# Reshaping a minibinder against an EthD domain-containing protein

The starting design is a 63-residue, three-helix minibinder. It lays its first helix along a mostly helical, alanine-rich stretch of its target, an EthD domain-containing protein from an unclassified Azospirillum.

Target sequence: MAIADEVPLSVGPEVTLLYCLRRLQHLSHEQFLAYWSTEHAQLVAEVGPRLGVIRYVQHHGVHMGAAFAMQASRGLAEPFDGIAAISFASWESLEKGNLDQESAAAQARLAADEARFIDHSRSSMIFAHNIRFPGLDVVG

Starting binder: DKKKRKKLFAFNQLFAYIVFLLIQGEFDLKEVLEFAKKLDGKPFTEEEIEEIIEEAEEFLKDQ

Folding the sequences together gives this model.
Amino acid sequence: MAIADEVPLSVGPEVTLLYCLRRLQHLSHEQFLAYWSTEHAQLVAEVGPRLGVIRYVQHHGVHMGAAFAMQASRGLAEPFDGIAAISFASWESLEKGNLDQESAAAQARLAADEARFIDHSRSSMIFAHNIRFPGLDVVG
Amino acid sequence: DKKKRKKLFAFNQLFAYIVFLLIQGEFDLKEVLEFAKKLDGKPFTEEEIEEIIEEAEEFLKDQ
Repeated sequence: MAIADEVPLSVGPEVTLLYCLRRLQHLSHEQFLAYWSTEHAQLVAEVGPRLGVIRYVQHHGVHMGAAFAMQASRGLAEPFDGIAAISFASWESLEKGNLDQESAAAQARLAADEARFIDHSRSSMIFAHNIRFPGLDVVG
Repeated sequence: DKKKRKKLFAFNQLFAYIVFLLIQGEFDLKEVLEFAKKLDGKPFTEEEIEEIIEEAEEFLKDQ
């Protein structure tokens, strides 16, 4: 079976917010990751379900020699400290999680906490549908 | 009903933005008004925006 015969699979109507983060300048990369994966993650776990969150993954940036070399070889912009992947069952589910005062309070708590470790002026986000290419999956 | 849902969604975004600016020490009424103009249908009057700012300030006192 040739890889060319496999059709990519969309992961249904799921929407993933990919939040590409850079730390506040007074924090080290390690301090950023520590706060993000402990204090902030606890808050996301507390309020995320009300906002329609069905999956939360933190991609922690790896700052090591091989990674630096690969980044430098392409002349890329400064790498992010990490990427939050926040998934919702659908665009409709995401919107429904923003329609009442408890949701507004949850969003405000997240915004307040983000301000403590994230440099929003150097960060960015996208909303994405996912496409999987199963012919490249490796099962151990 | 759709108009009400659009206004509620817009409130969530505006409220979070105001809280963010207040925490950062970067609050500027002009920036808030410009952001509000980007909200679909311009759902808030300036008086309503001032009330939302007060709500955000009260929210932060409770944090």

At one end of that helix, binder residues R5, L8, F9, N12 and Q13 gather around target E95, N98 and L99. In the middle, F11, F15, A16 and V19 cover the target from A104 to A112, helped by F59 from the third helix. At the far end, F20, I23 and Q24 meet the patch around target A115 and H120. Throughout, residues numbered above 63 belong to the target.

All structures and outcomes here are computed predictions, not measurements. Each variant is built on the best design so far, the incumbent, and compared with it.

## 1. F20E, I23V and F59Y

Would these replacements leave binding unaffected? No, predicted binding drops sharply, and the variant finds no reliable placement. F20 had covered target A111, A115 and H120, where a charged glutamate may be costly to bury, though the other replacements could contribute.

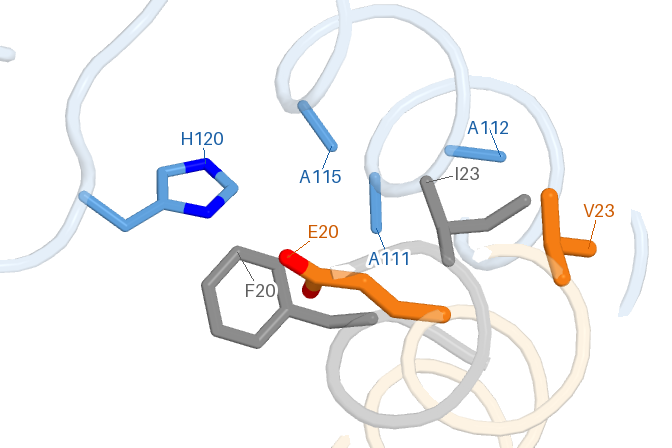
F20E and I23V beside target A111, A112, A115 and H120, with old side chains gray, new ones orange and target residues blue. Here and below, any dashes link polar atoms that lie close in one sampled model; the discussion ignores those that don't recur across predictions.

## 2. L8I, F15Y and V19P

Does this set favor binding or disfavor it? It strongly disfavors predicted binding, leaving no trustworthy pose. F15 and V19 had lain over target A104, A108 and A112. Proline is the natural suspect, since it lacks the backbone hydrogen needed in the middle of a helix.

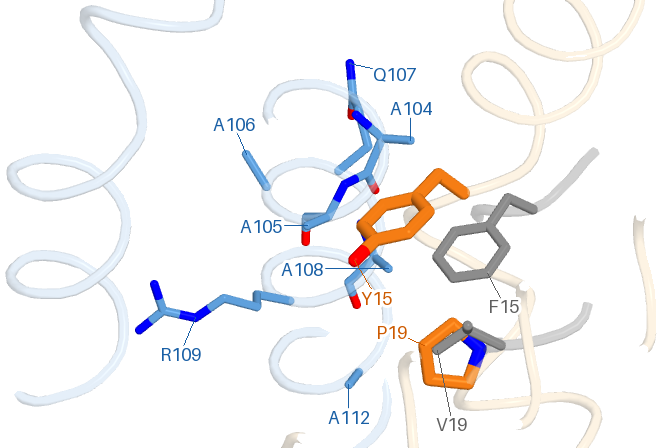
F15Y and V19P, laid onto the earlier design's pose, near target A104, A108 and A112.

## 3. R5M, L8I and I23K

Do these replacements make the association less stable? Yes, the modelled complex is less stable, and its arrangement becomes uncertain. R5 and L8 had touched target L99, while I23 sat on A112 and A115, whose methyl groups offer little to a lysine's charge.

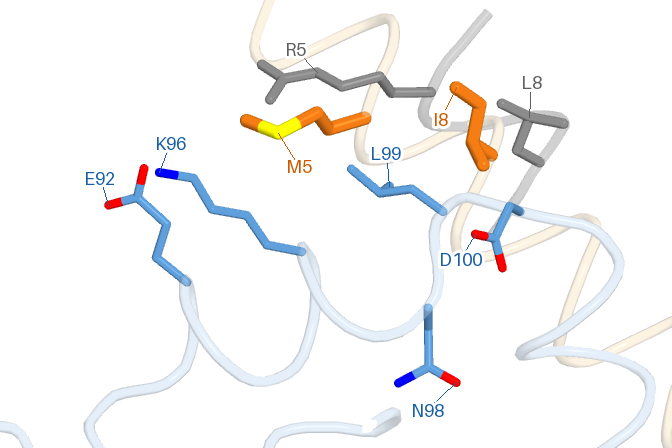
L8I and R5M near target K96, N98, L99 and D100.

## 4. L8A and I23V

If you were choosing which to order, does this variant bind better or worse than the incumbent? Far better, by prediction, and it becomes the incumbent. A8 still touches target L99, and V23 still covers A112 and A115, although N12 loses its hydrogen bond to the A104 backbone. Smaller side chains may let the helix settle more comfortably, but the contacts do not explain the gain.

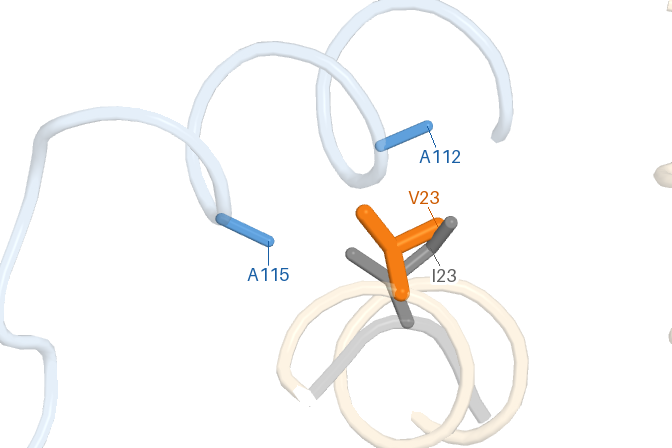
I23V against target A112 and A115.

## 5. Q24I and F59L

Would this pair count as affinity maturation? No, it badly erodes predicted affinity, and no dependable pose emerges. In the incumbent, Q24 hydrogen-bonds to the backbone of target I118, and F59 rests on A105 and A108. An isoleucine side chain cannot make that bond, and leucine offers less surface than a ring, so either could be responsible.

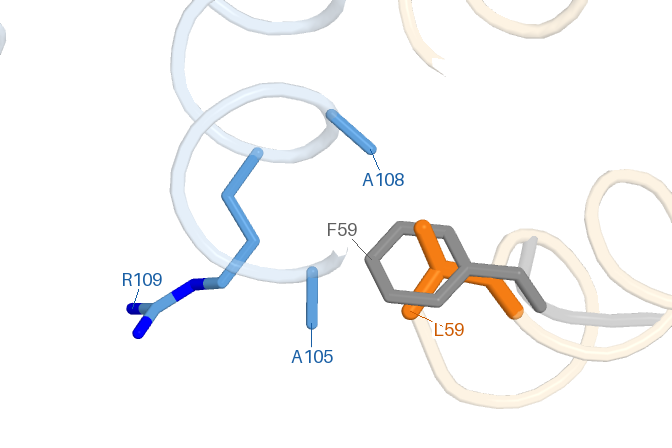
F59L near target A105, A108 and R109.

## 6. F20M, F27L and E55M

Would these replacements make the binder better? Probably, yes: predicted binding improves, and all three carry forward. M20 keeps target H120 but gives up the ring's contacts with A111 and A115, while Q24 gains contact with A115 and a hydrogen bond to H120. Flexible methionine may make room for the glutamine. Positions 27 and 55 have no lasting target contact before or after, but could act indirectly.

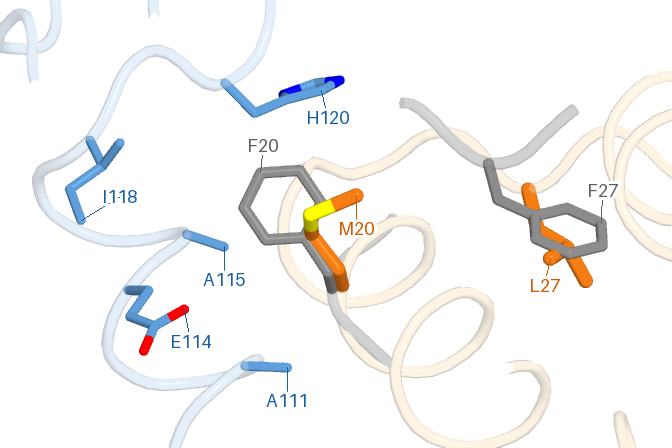
F20M and F27L, with target A111, A115, I118 and H120.

## 7. N12F and A16F

Is it true that this pair leaves binding unaffected? No, computed binding falls steeply, with no convincing placement. N12 had hydrogen-bonded to the backbone of target N98, and A16 lay against Q107. The rings remove that bonding group and probably crowd the interface.

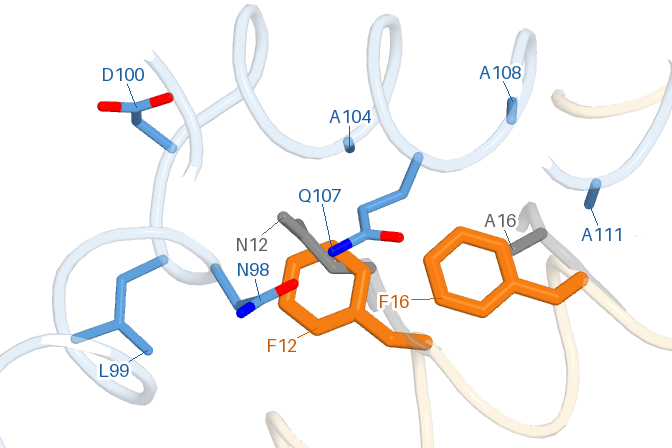
N12F and A16F near target N98, A104 and Q107.

## 8. Q13F and E51K

Do these replacements favor binding or disfavor it? They disfavor it in the prediction. F13 leans on target N98 and Q107 but loses glutamine's hydrogen bond to N98, while position 51 stays off the interface. New contacts from F9 to L94 and N12 to N98 apparently cannot offset the losses, which include V19 on A112, V23 on A115 and the Q24 bond to H120.

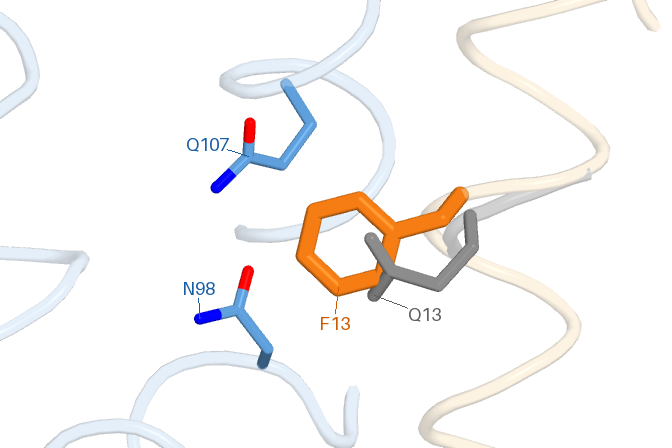
Q13F beside target N98 and Q107.

## 9. F9S and A16M

Does this pair destabilize the association? Yes, the predicted complex is much less stable. S9 loses the ring's hold on target E95 and N98, and nearby A8, F11 and N12 also shed contacts. M16 reaches A111 as well as Q107, and M20 and Q24 gain contacts, which suggests that extra grip farther along cannot make up for loosening this end.

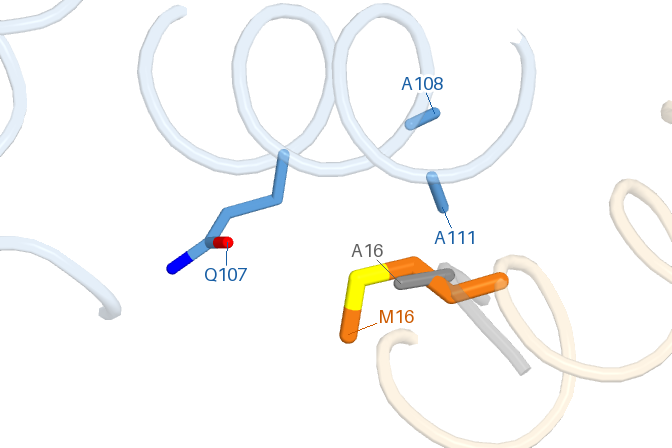
A16M near target Q107, A108 and A111.

## 10. Q13F, E46D and E51K

Is this variant a better or worse one to order than the incumbent? Worse, as expected binding drops. F13 again trades a hydrogen bond for packing against target N98 and Q107, Q24 again loses its bond to H120, and F59 leaves R109. Positions 46 and 51 make no lasting target contact, so Q13F is the likelier cause, although E51K accompanies it both times.

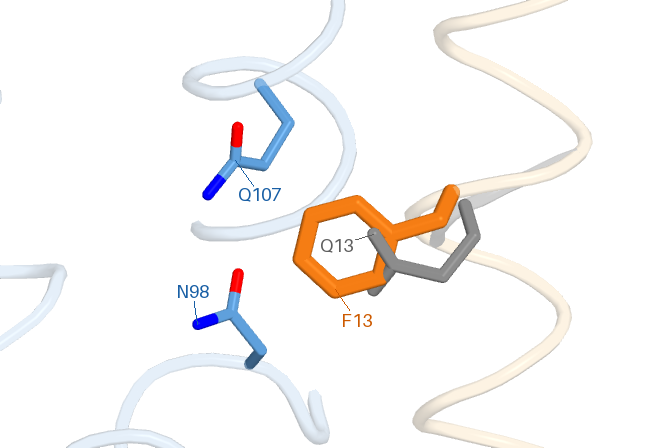
Q13F with target N98 and Q107.

## 11. Q24K, K30E and D62E

Would these replacements mature affinity? No, predicted affinity stays about flat, and the incumbent stands. K24 keeps target A115 without the hydrogen bond to H120, V19 slips off A112, and positions 30 and 62 stay clear of the target. That bond therefore seems dispensable here.

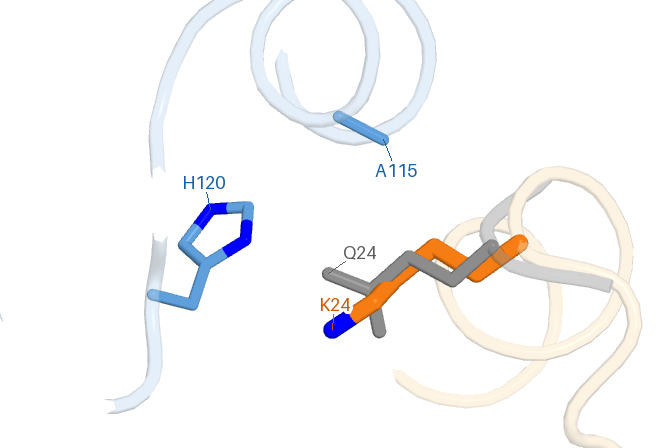
Q24K beside target A115 and H120.

## 12. F9M and M20Q

Would this pair improve the binder? Probably not; it looks far worse in the model. Q20 adds contact with target A111 and a hydrogen bond to H120, while Q24 loses its own. M9 holds E95 but not N98, which also loses its packing with N12 and its bond to Q13. That loosening around N98 plausibly drives the decline.

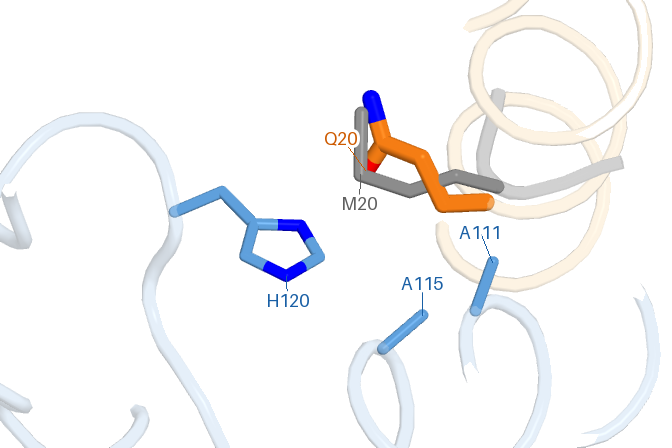
M20Q near target A111, A115 and H120.

## 13. R5D and F11Y

Would binding be unaffected by these replacements? No, it is predicted to drop. D5 still touches target L99 and Y11 still touches A104, and F9 gains L94, but Q13 loses its hydrogen bond to N98. That indirect loss may matter, though it cannot be pinned on either replacement.

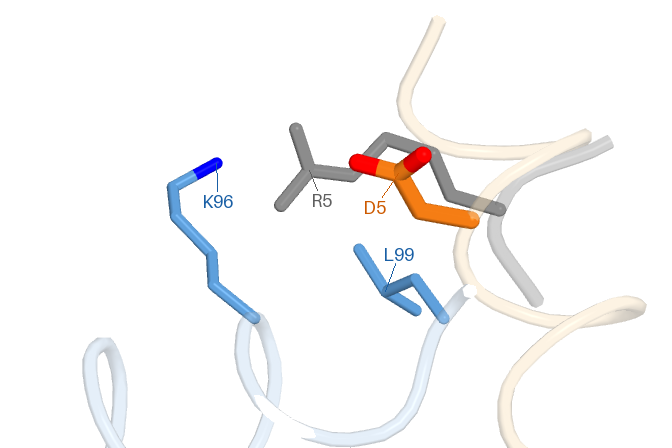
R5D beside target K96 and L99.

## 14. F15L, M20E and Q24D

Is binding favored or disfavored by this set? Heavily disfavored, according to the prediction, with no settled pose. F15 had covered target A104 and A108, while M20 and Q24 met H120. Shrinking the central side chain and placing acids beside a largely nonpolar patch could both hurt.

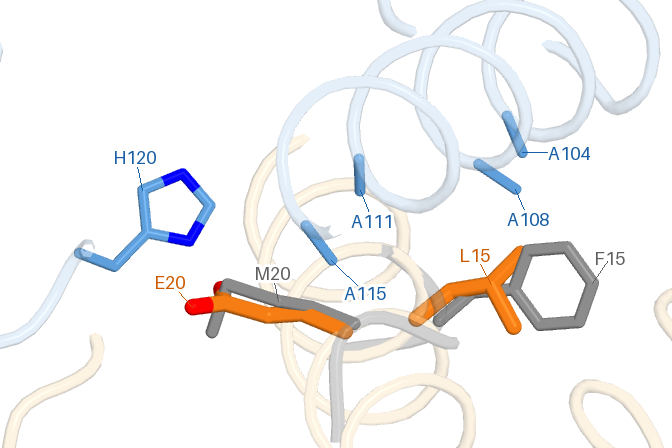
M20E and F15L near target A104, A108, A115 and H120.

## 15. F11V, Q13Y and F59N

Do these replacements make the complex less stable? Yes, far less stable as computed, and its geometry is unresolved. They remove the rings covering target A104, A105, A108 and R109, along with the glutamine that bonds to N98. Any of these losses could matter.

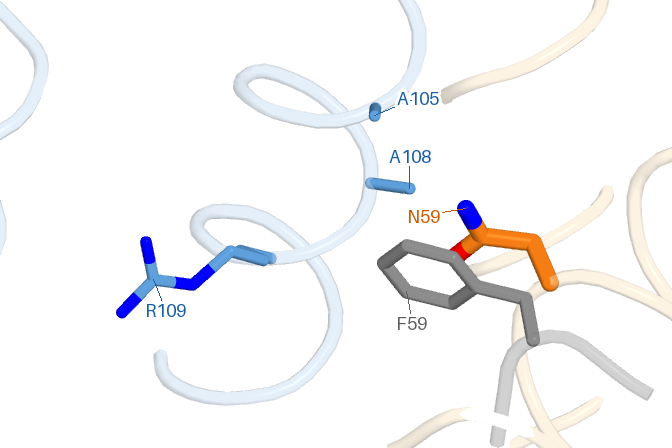
F59N near target A105, A108 and R109.

## 16. F9H and Q24N

Before ordering this variant, should you expect better or worse binding than the incumbent's? Much worse, the prediction says, and it offers no credible pose. Histidine is more polar than the ring that lay on target E95 and N98, and asparagine may be too short to reach A115 and H120 as Q24 did.

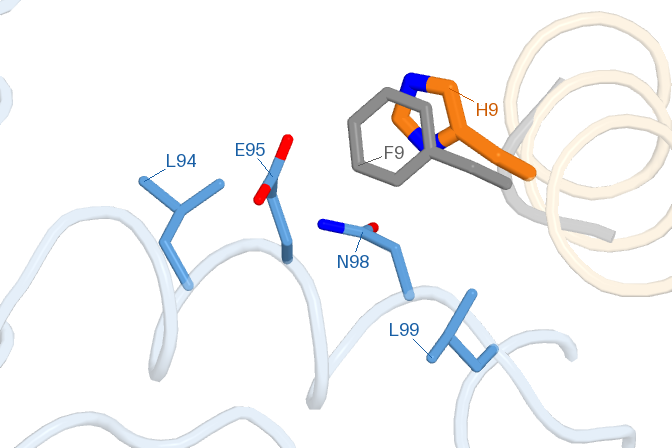
F9H among target L94, E95, N98 and L99.

## 17. A8E, N12V and F59A

Is this an affinity-maturing change? No, it greatly erodes predicted affinity. E8 keeps target L99, and V12 touches N98, A104 and Q107 but cannot bond to the N98 backbone. A59 loses the ring's contacts altogether, and Q24 loses its bond to H120. The losses at 12 and 59 seem the likeliest causes.

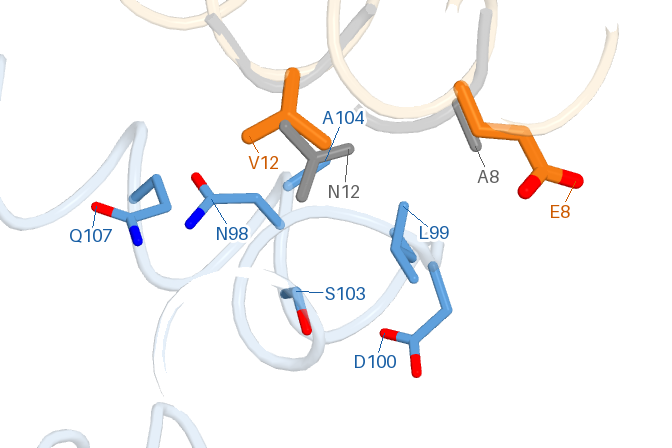
N12V and A8E near target N98, L99, A104 and Q107.

## What this target wants

The best design is variant 6, which carries L8A, F20M, I23V, F27L and E55M. It is predicted to bind far better than the start, with a confidently modelled interface.

Final binder: DKKKRKKAFAFNQLFAYIVMLLVQGELDLKEVLEFAKKLDGKPFTEEEIEEIIEMAEEFLKDQ

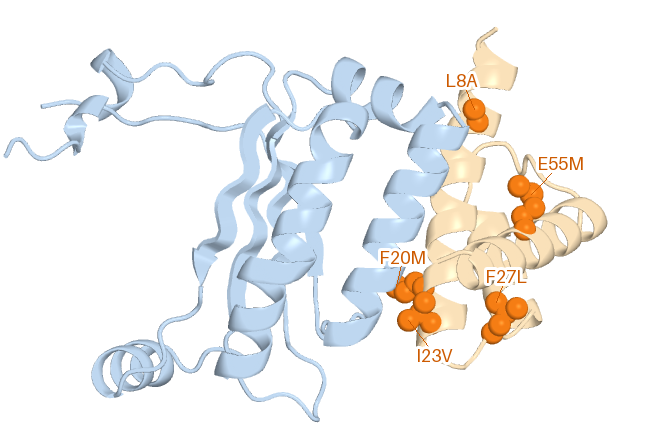
The final complex, with the target pale blue, the binder pale orange and side chains that differ from the start as orange spheres.

The predictions favor a close-fitting nonpolar face over the target's alanines, with hydrogen bonds to target N98. Because replacements always come in groups, each position's preference is an inference. On the binder, the favored pattern keeps phenylalanine at 9 against target E95 and N98, and at 11, 15 and 59 over the alanine-rich helix. It keeps the amides N12 and Q13 for N98, uses small nonpolar residues at 8, 16, 19 and 23, and sets methionine at 20 against target H120. Position 24 appears to accept glutamine or lysine, both long and polar-tipped.

The predictions argue against variants that put proline in the interface helix, rings in place of the N98-binding amides, bulk at 16, charge at 20 or 23, or smaller or more polar residues in place of the phenylalanines at 9, 11, 15 and 59.